# Editing a nanobody against an HPt domain-containing protein

The target is an HPt domain-containing protein from Bacteroidota.

Target sequence: MEYTIFKPEYLLSISGGDREIMAEIAGIFGNQVPEFLTGMKNLLKEEKYPELGLLAHKAKGSVTVLGMDETAKMLKEFELLAKGGEQKERYEGFIAVFEADSARVMEEVNDYLGKNI

Starting nanobody, numbered sequentially along the chain: QVQLQESGGGLVQAGDSLRLSCTTSGSISGIISVGWFRQAPGEEREFGASIGRNGNTNYADSVKGRFTISRDNAKNTVYLQMNSLKAEDTAVYYCAAYVLLPDVDFILKVYWGQGTQVTVSS

Modelled complex:
């Protein structure tokens, strides 16, 4: 499987290459994604833009652990725009990209851990 | 909270060996791994080596074969044995402890030491 989103280098450095640790980290990320998505969608609906920016900031921290550099860059842009209440028409798109990237990275990480067990 | 104290830095000549120590204290039961990083002036902090809770190790290519990371659990101390030192190894060396945070907004908390200077003269 080609990895387009996952970059293992940071995960390897923080785990010492321990596969059980890497799997635990991946599992935590997988549990966070639905909560981030539900939170982002609710905050957008409620027009709570500064809070939406803070949540994008938190999601950025989580995606960084899996080396999702482009997703992190996108979430930083989302954070800054939402904090200023600017370009609101783009917010649904940012959330959709985060959802798609998160689903894909979970496939990539699971493939990575399955091949390297 | 986790506290980290590095020691063992100093001034040495190229070809010498040096052993760094990182002692952890505080709420240490949650630590999943400890790593050594280094930062030369004007450069970004660079990964050197790490040791996981189960003893697995990982090394940057630049230090493989010259550096060895090890752990003494009775002393809560992680060591970096640095052999065949080069001028390029001159940096501030930092240890880092990683703790999983499954019930918070971030996956991981990283605790850093204050750093210890290693200077390798030609």
């Amino acid at each position: 499987m080609e990895y387009t989103i996952f970059k293992p280098e940071y995960l390897l450095s923080i785990s010492g290459g321990d596969r059980e640790i890497m799997a635990e980290i991946a599992g935590i990320f997988g549990n966070q994604v639905p909560e981030f998505l539900t939170g982002m969608k609710n905050l957008l609906k409620e027009e709570k833009y500064p809070e939406l920016g803070l949540l994008a900031h938190k999601a950025k921290g989580s995606v960084t652990v899996l080396g999702m550099d482009e997703t992190a860059k996108m979430l930083k842009e989302f954070e800054l725009l939402a904090k200023g209440g600017e370009q609101k028409e783009r917010y649904e798109g940012f959330i959709a990209v985060f959802e798609a990237d998160s689903a894909r990275v979970m496939e990539e990480v699971n493939d990575y851990l399955g091949k390297n067990i | 909270q986790v506290q980290l104290q590095e020691s063992g830095g100093g001034l040495v000549q190229a070809g010498d060996s040096l052993r760094l120590s990182c002692t952890t204290s505080g709420s240490i039961s949650g630590i999943i791994s400890v790593g050594w990083f280094r930062q030369a002036p004007g450069e970004e902090r660079e990964f050197g080596a790490s040791i996981g809770r189960n003893g697995n190790t990982n090394y940057a290519d630049s230090v493989k074969g010259r550096f060895t990371i090890s752990r003494d659990n009775a002393k809560n101390t992680v060591y970096l044995q640095m052999n065949s030192l080069k001028a390029e190894d001159t940096a501030v060396y930092y240890c880092a402890a990683y703790v999983l945070l499954p019930d918070v907004d971030f996956i991981l908390k990283v605790y850093w030491g204050q750093g210890t200077q290693v200077t390798v003269s030609s």

Every structure and outcome here is a model's prediction, untested by experiment.

## Step 1: Positions 57 and 108

The binder changes T to P at position 57 and L to F at position 108. T57 makes a backbone-to-backbone hydrogen bond with target G16, and L108 rests against target I14.

Under these edits, predicted binding is far worse, and the starting design remains the running best. No reliable complex emerges. Proline lacks a backbone NH and may disrupt the G16 pairing, though either edit could be responsible.

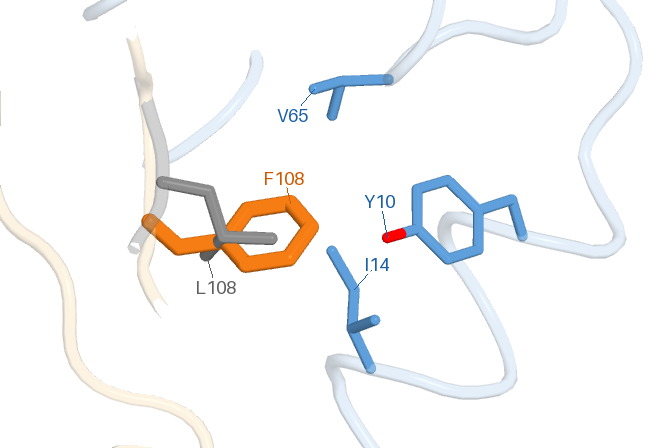
L to F at position 108 near target Y10, I14 and V65, with the old side chain gray, the new one orange and target residues blue. These views use one predicted model apiece and draw its polar contacts as dashes; the description keeps to bonds found in a majority of the models.

## Step 2: Positions 32 and 54

The edits are I to V at position 32, which contacts target I21, and N to H at position 54, which hydrogen-bonds to target D18.

Summary for this pair: a predicted setback, not kept. Both contacts survive and H54 reaches target E20, while binder F106 loses target G61. The contacts offer no clear explanation.

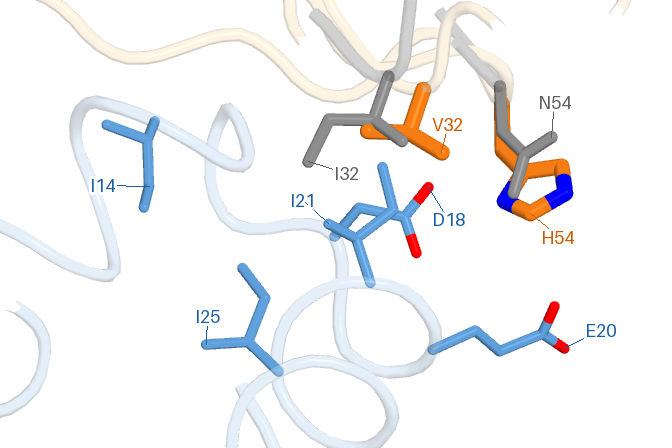
I to V at position 32 and N to H at position 54, near target D18, E20 and I21.

## Step 3: Positions 98, 104 and 106

CDR3 takes Y to L at position 98, V to L at position 104 and F to Q at position 106. Y98 contacts target I14, V104's backbone bonds to target Q32, and F106 lies against target K58 and G61.

Put simply, the binder is predicted to stick less tightly, so the edits are dropped. L98 keeps I14 and L104 meets target Q32, E35 and F36, but Q106 only grazes Q32. Binder T57 also loses its bond to target G16, which may outweigh the new packing.

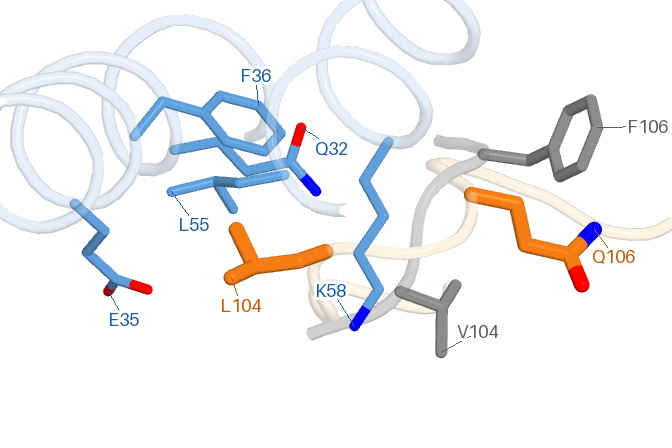
V to L at position 104 and F to Q at position 106 near target Q32, F36 and K58, with the old binder overlaid on the new pose.

## Step 4: Positions 50 and 102

Next come S to A at position 50 and P to M at position 102. S50 hydrogen-bonds to the backbone of target S13, and P102 sits against target I28.

Under these edits, modelled binding is worse, and neither is kept. A50 has no hydroxyl for that bond, M102 finds no steady partner, and binder I107 loses target V65. Any of these losses could contribute.

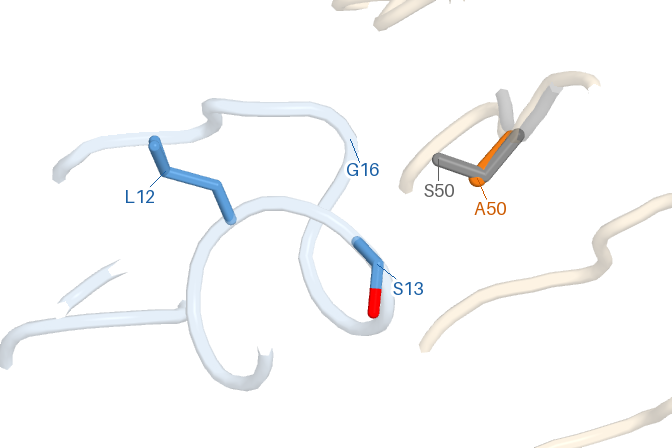
S to A at position 50, near target L12, S13 and G16.

## Step 5: Positions 33 and 52

This step makes S to R at position 33 and G to W at position 52. S33 bonds to the backbone of target I14 and contacts target S15, while G52 skims target S15, G16 and I21.

Summary for this pair: a large predicted setback, also discarded. The binder has no dependable placement. Large side chains this close to the target backbone probably do not fit.

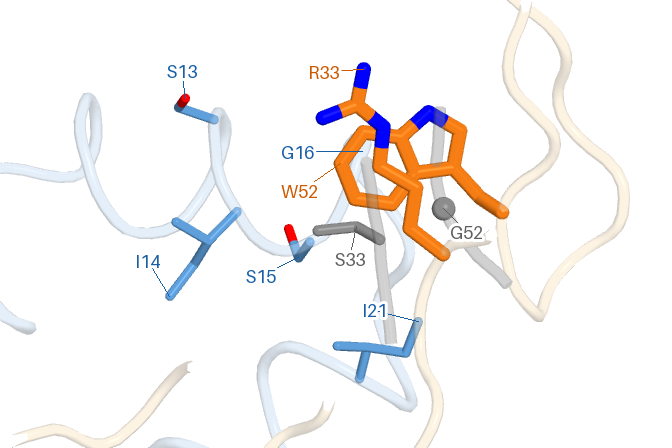
S to R at position 33 and G to W at position 52, near target I14, S15 and G16.

## Step 6: Positions 54, 98 and 106

The edits are N to D at position 54, Y to R at position 98 and F to L at position 106. The old residues contact target D18, I14, and K58 with G61, respectively.

Put simply, the binder is expected to stick far less tightly, and the running best stands. No convincing complex forms. An acid beside D18 and a charge against nonpolar I14 are both plausible causes.

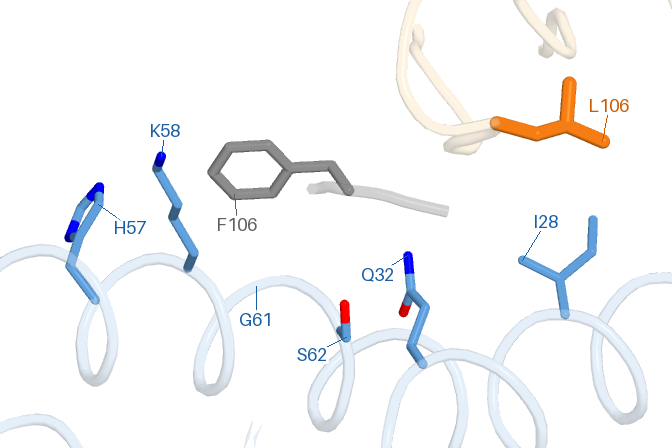
F to L at position 106 near target K58 and G61, with the variant overlaid on the earlier design's pose.

## Step 7: Positions 56 and 103

The binder takes N to S at position 56, which leans on target D18, and D to G at position 103, which has no steady partner.

Under these edits, predicted binding is better, and the variant becomes the running best. S56 keeps D18, and G103 takes over the backbone bond to target Q32 from binder V104. That handover also occurs in steps 2 and 3, so it cannot be the whole explanation. Glycine's flexibility or serine's compactness may help.

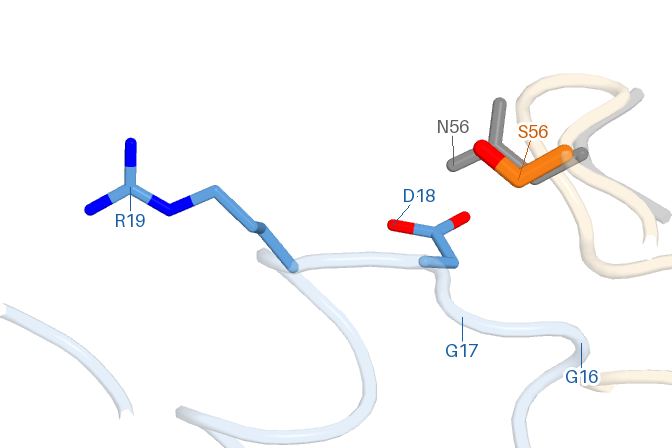
N to S at position 56, near target G16, G17 and D18.

## Step 8: Positions 54, 98 and 107

Here the edits are N to R at position 54, Y to H at position 98 and I to F at position 107. N54 bonds to target D18, Y98 contacts target I14, and I107 nestles among target I25, I28, F29, S62 and V65.

Summary for these edits: a roughly neutral change in predicted binding, not carried forward. R54 forms salt bridges with target D18 and E20, H98 keeps I14, and F107 trades F29 for target Q32. Gains and losses may cancel, and exposed salt bridges often add little.

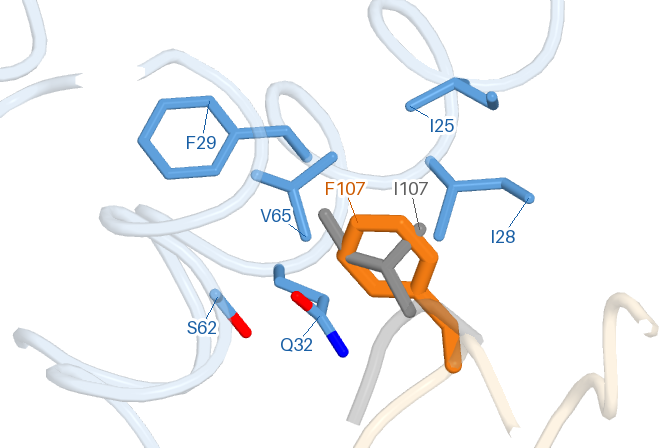
I to F at position 107, near target I25, I28, F29 and V65.

## Step 9: Positions 56 and 108

The edits are S to H at position 56, beside target D18, and L to N at position 108, which now contacts target V65.

Put simply, the binder is predicted to stick far less tightly, and both edits are dropped. With no trustworthy structure, the cause is uncertain, but a polar amide is a poor match for nonpolar V65.

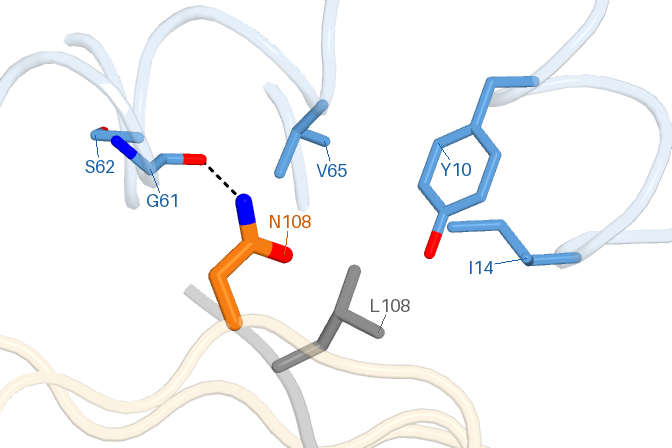
L to N at position 108, near target Y10, I14 and V65.

## Step 10: Positions 33, 56, 100 and 104

This step combines S to T at position 33, S to K at position 56, L to F at position 100 and V to N at position 104. S33 contacts target I14 and S15, and S56 target D18. L100 lies along target E24, I25 and I28, and V104 meets target E35.

Under these edits, computed binding is far worse, so none is kept. The complex cannot be placed reliably. Added bulk at 33, 56 or 100 may crowd the interface.

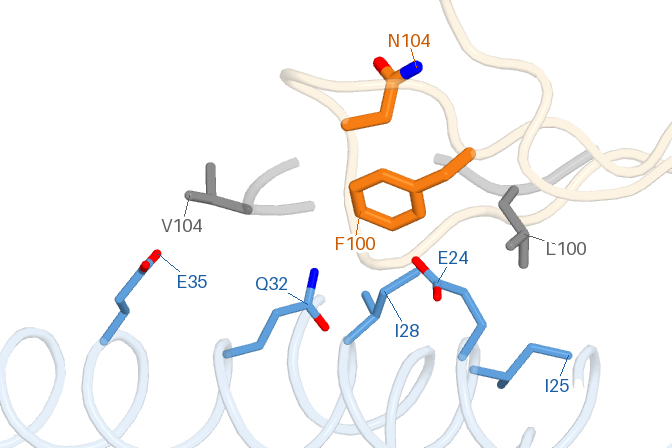
L to F at position 100 and V to N at position 104, near target I25, I28 and E35.

## Step 11: Positions 56, 100 and 110

The edits are S to T at position 56, L to G at position 100 and V to A at position 110. S56 contacts target D18, L100 covers target E24, I25 and I28, and V110 brushes target Y10.

Summary for these edits: a large predicted setback, leaving the running best unchanged. Again no reliable complex emerges. Glycine removes L100's nonpolar packing, so together with step 10 this suggests, without proving, that leucine is the size that fits.

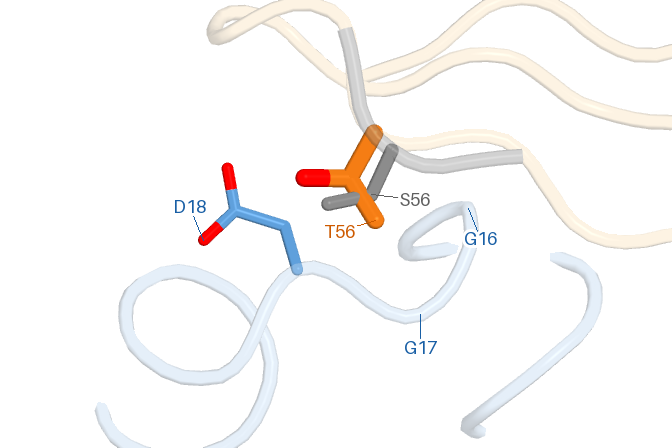
S to T at position 56, near target G16, G17 and D18.

## Step 12: Positions 58 and 98

The binder takes N to Y at position 58, against target L12 and G16, and Y to S at position 98, against target I14.

Put simply, it is predicted to stick more tightly, and this becomes the running best. Y58 keeps its neighbours and adds target S13. S98 hardly reaches I14, but binder L108 now contacts it. The broad ring at 58 plausibly covers the helix end well, although the edits are not tested separately.

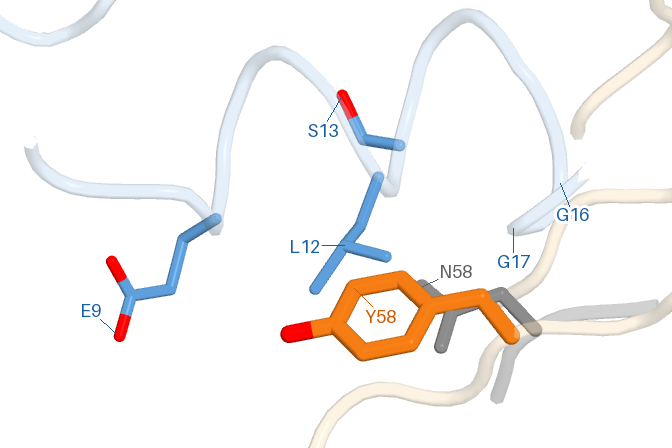
N to Y at position 58, near target L12, S13 and G16.

## Step 13: Positions 56 and 58

CDR2 takes S to E at position 56, beside target D18, and Y to W at position 58, over target L12, S13 and G16.

Under these edits, predicted binding is worse, and neither is kept. E56 only skims the target loop, and W58 loses S13. Repulsion from D18 or a poorer ring fit could explain this.

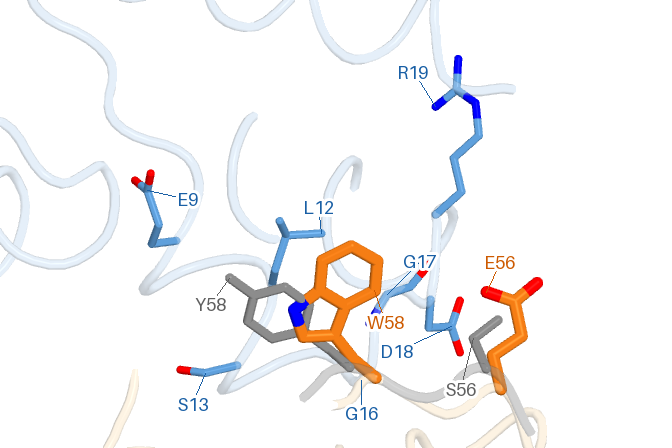
S to E at position 56 and Y to W at position 58, near target L12, S13 and D18.

## Step 14: Positions 50, 51 and 56

The edits are S to G at position 50, I to W at position 51 and S to D at position 56. S50 bonds to the backbone of target S13, I51 grazes target G16, and S56 contacts target D18.

Summary for these edits: a large predicted setback, not retained. No dependable structure results. The missing hydroxyl, the bulky tryptophan and an acid facing D18 are all suspects.

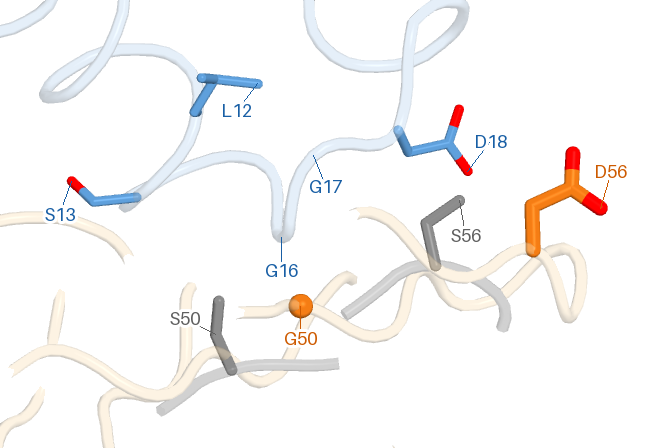
S to G at position 50 and S to D at position 56, near target S13, G16 and D18.

## Step 15: Positions 51, 53, 58 and 98

This step makes I to Y at position 51, R to Q at position 53, Y to R at position 58 and S to H at position 98. Y58 covers target L12, S13 and G16. The others make only glancing contacts: I51 with target G16, R53 with target D18 and I21, and S98 with target I14.

Put simply, the binder is expected to stick far less tightly, and the running best stands. Q53 settles on I21 and H98 on I14, but Y51 has no steady partner and R58 loses S13. Backbone bonds from binder N54 to D18 and T57 to G16 vanish, suggesting that CDR2 is unseated.

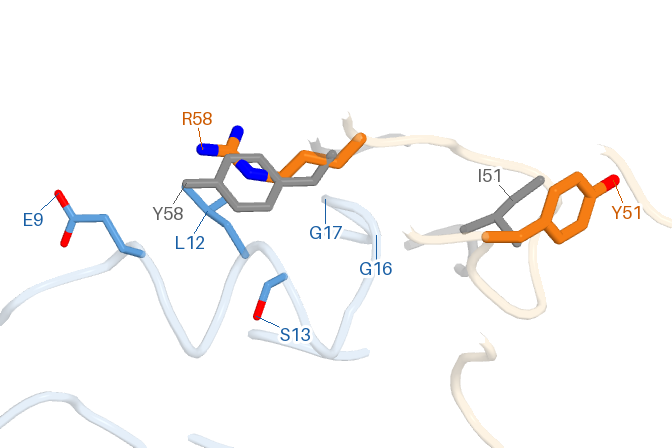
I to Y at position 51 and Y to R at position 58, near target L12, S13 and G16.

## Step 16: Positions 53, 106, 107 and 108

The edits are R to K at position 53, F to Y at position 106, I to S at position 107 and L to F at position 108. R53 skims target D18 and I21, and F106 contacts target G61. I107 fills the patch around target I25, I28 and F29, and L108 meets target I14 and V65.

Under these edits, modelled binding is far worse, so all are dropped. K53 and S107 hold no steady contact, Y106 shifts to I28, and F108 loses V65. Binder D105 also loses its salt bridge to target K58. Emptying the nonpolar patch at 107 probably contributes.

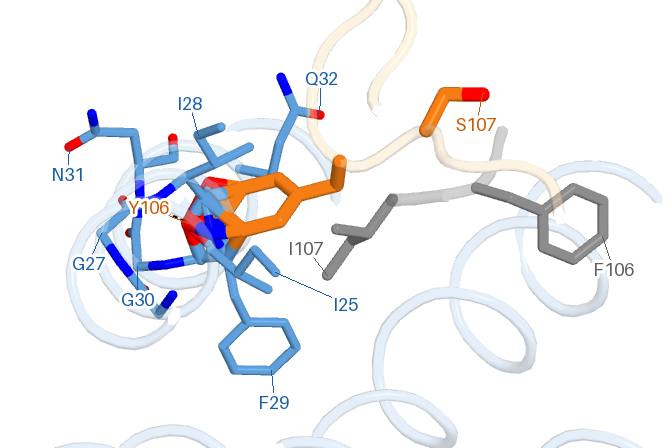
F to Y at position 106 and I to S at position 107 near target I25, I28 and F29, with the old binder overlaid on the new pose.

## Step 17: Positions 58, 98 and 108

The binder takes Y to S at position 58, S to G at position 98 and L to M at position 108. Y58 covers target L12, S13 and G16, S98 grazes target I14, and L108 contacts target I14 and V65.

Summary for these edits: a large predicted setback, not kept. S58 retains only G16, G98 has no steady partner, and M108 keeps only I14. Packing thins at every edited site, which likely explains the decline.

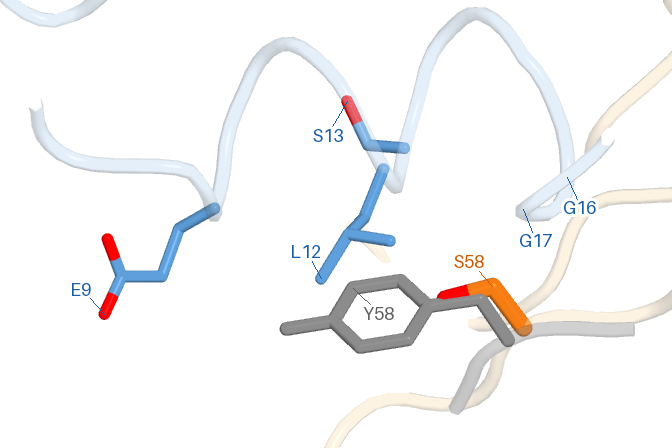
Y to S at position 58, near target L12, S13 and G16.

## Step 18: Positions 98, 102, 104 and 106

CDR3 takes S to F at position 98, P to R at position 102, V to L at position 104 and F to A at position 106. S98 and V104 only brush target I14 and Q32, respectively. P102 now has no steady partner, and F106 contacts target G61.

Put simply, the binder is predicted to stick more tightly, giving a new running best. F98 rests on I14, and L104 reaches target Q32, E35 and F36, while R102 and A106 touch little. The added nonpolar packing may help, but L104 makes the same contacts in step 3, so its benefit apparently depends on context.

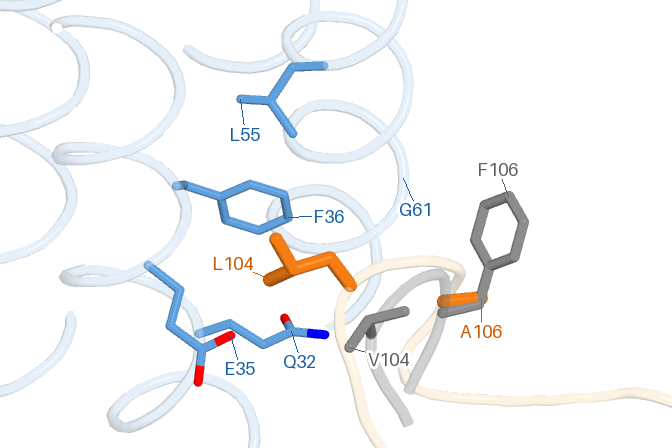
V to L at position 104 and F to A at position 106, near target Q32, E35, F36 and G61.

## Step 19: Positions 54, 101 and 107

The edits are N to G at position 54, L to R at position 101 and I to L at position 107. N54 bonds to target D18, L101 grazes target I28, and I107 contacts target I28, F29, Q32, S62 and V65.

Under these edits, predicted binding is better, and all are kept. G54 and R101 make only light contact. L107 gives up Q32 and V65 but reaches target I25 and bonds through its backbone to S62. Binder D105 also bonds to S62, L104 reaches target L55, and R53 pairs with target E24. CDR3 seems to seat more snugly, though no single edit can be credited.

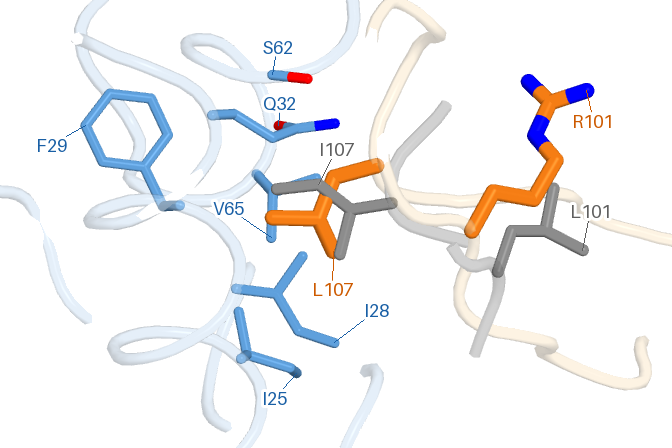
L to R at position 101 and I to L at position 107, near target I25, I28, F29 and S62.

## The resulting design

The best design overall carries the edits of steps 7, 12, 18 and 19. It is predicted to bind far better than the start, with a confidently modelled interface.

Final sequence: QVQLQESGGGLVQAGDSLRLSCTTSGSISGIISVGWFRQAPGEEREFGASIGRGGSTYYADSVKGRFTISRDNAKNTVYLQMNSLKAEDTAVYYCAAFVLRRGLDALLKVYWGQGTQVTVSS

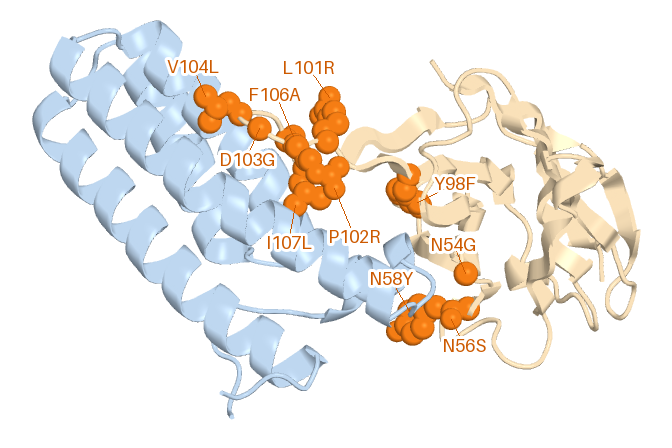
The whole final complex, with the target pale blue, the binder pale orange and side chains that differ from the start as orange spheres.

## What this target wants

Because edits come in groups, these preferences are inferences. The predictions favor nonpolar CDR3 side chains against the target's helices: L100 on target I25 and I28, L107 on target I25, I28 and F29, L104 on target F36 and L55, and F98 and L108 on target I14. Backbone bonds from binder G103, D105 and L107 to target Q32 or S62 support this packing.

Around target S13 to D18, they favor small hydroxyl residues at binder positions 33, 50 and 56, and an intact backbone pairing between binder T57 and target G16. Tyrosine suits position 58, where it covers target L12, S13 and G16 and, in the final model, bonds to target E9. Binder R53 and R102 pair with target E24, while positions 54 and 106 can be small.

The predictions disfavor acids facing target D18, bulk at binder positions 33, 51, 52 and 56, proline at 57, polar residues at 107 or 108, and replacing the leucines at 100 and 108.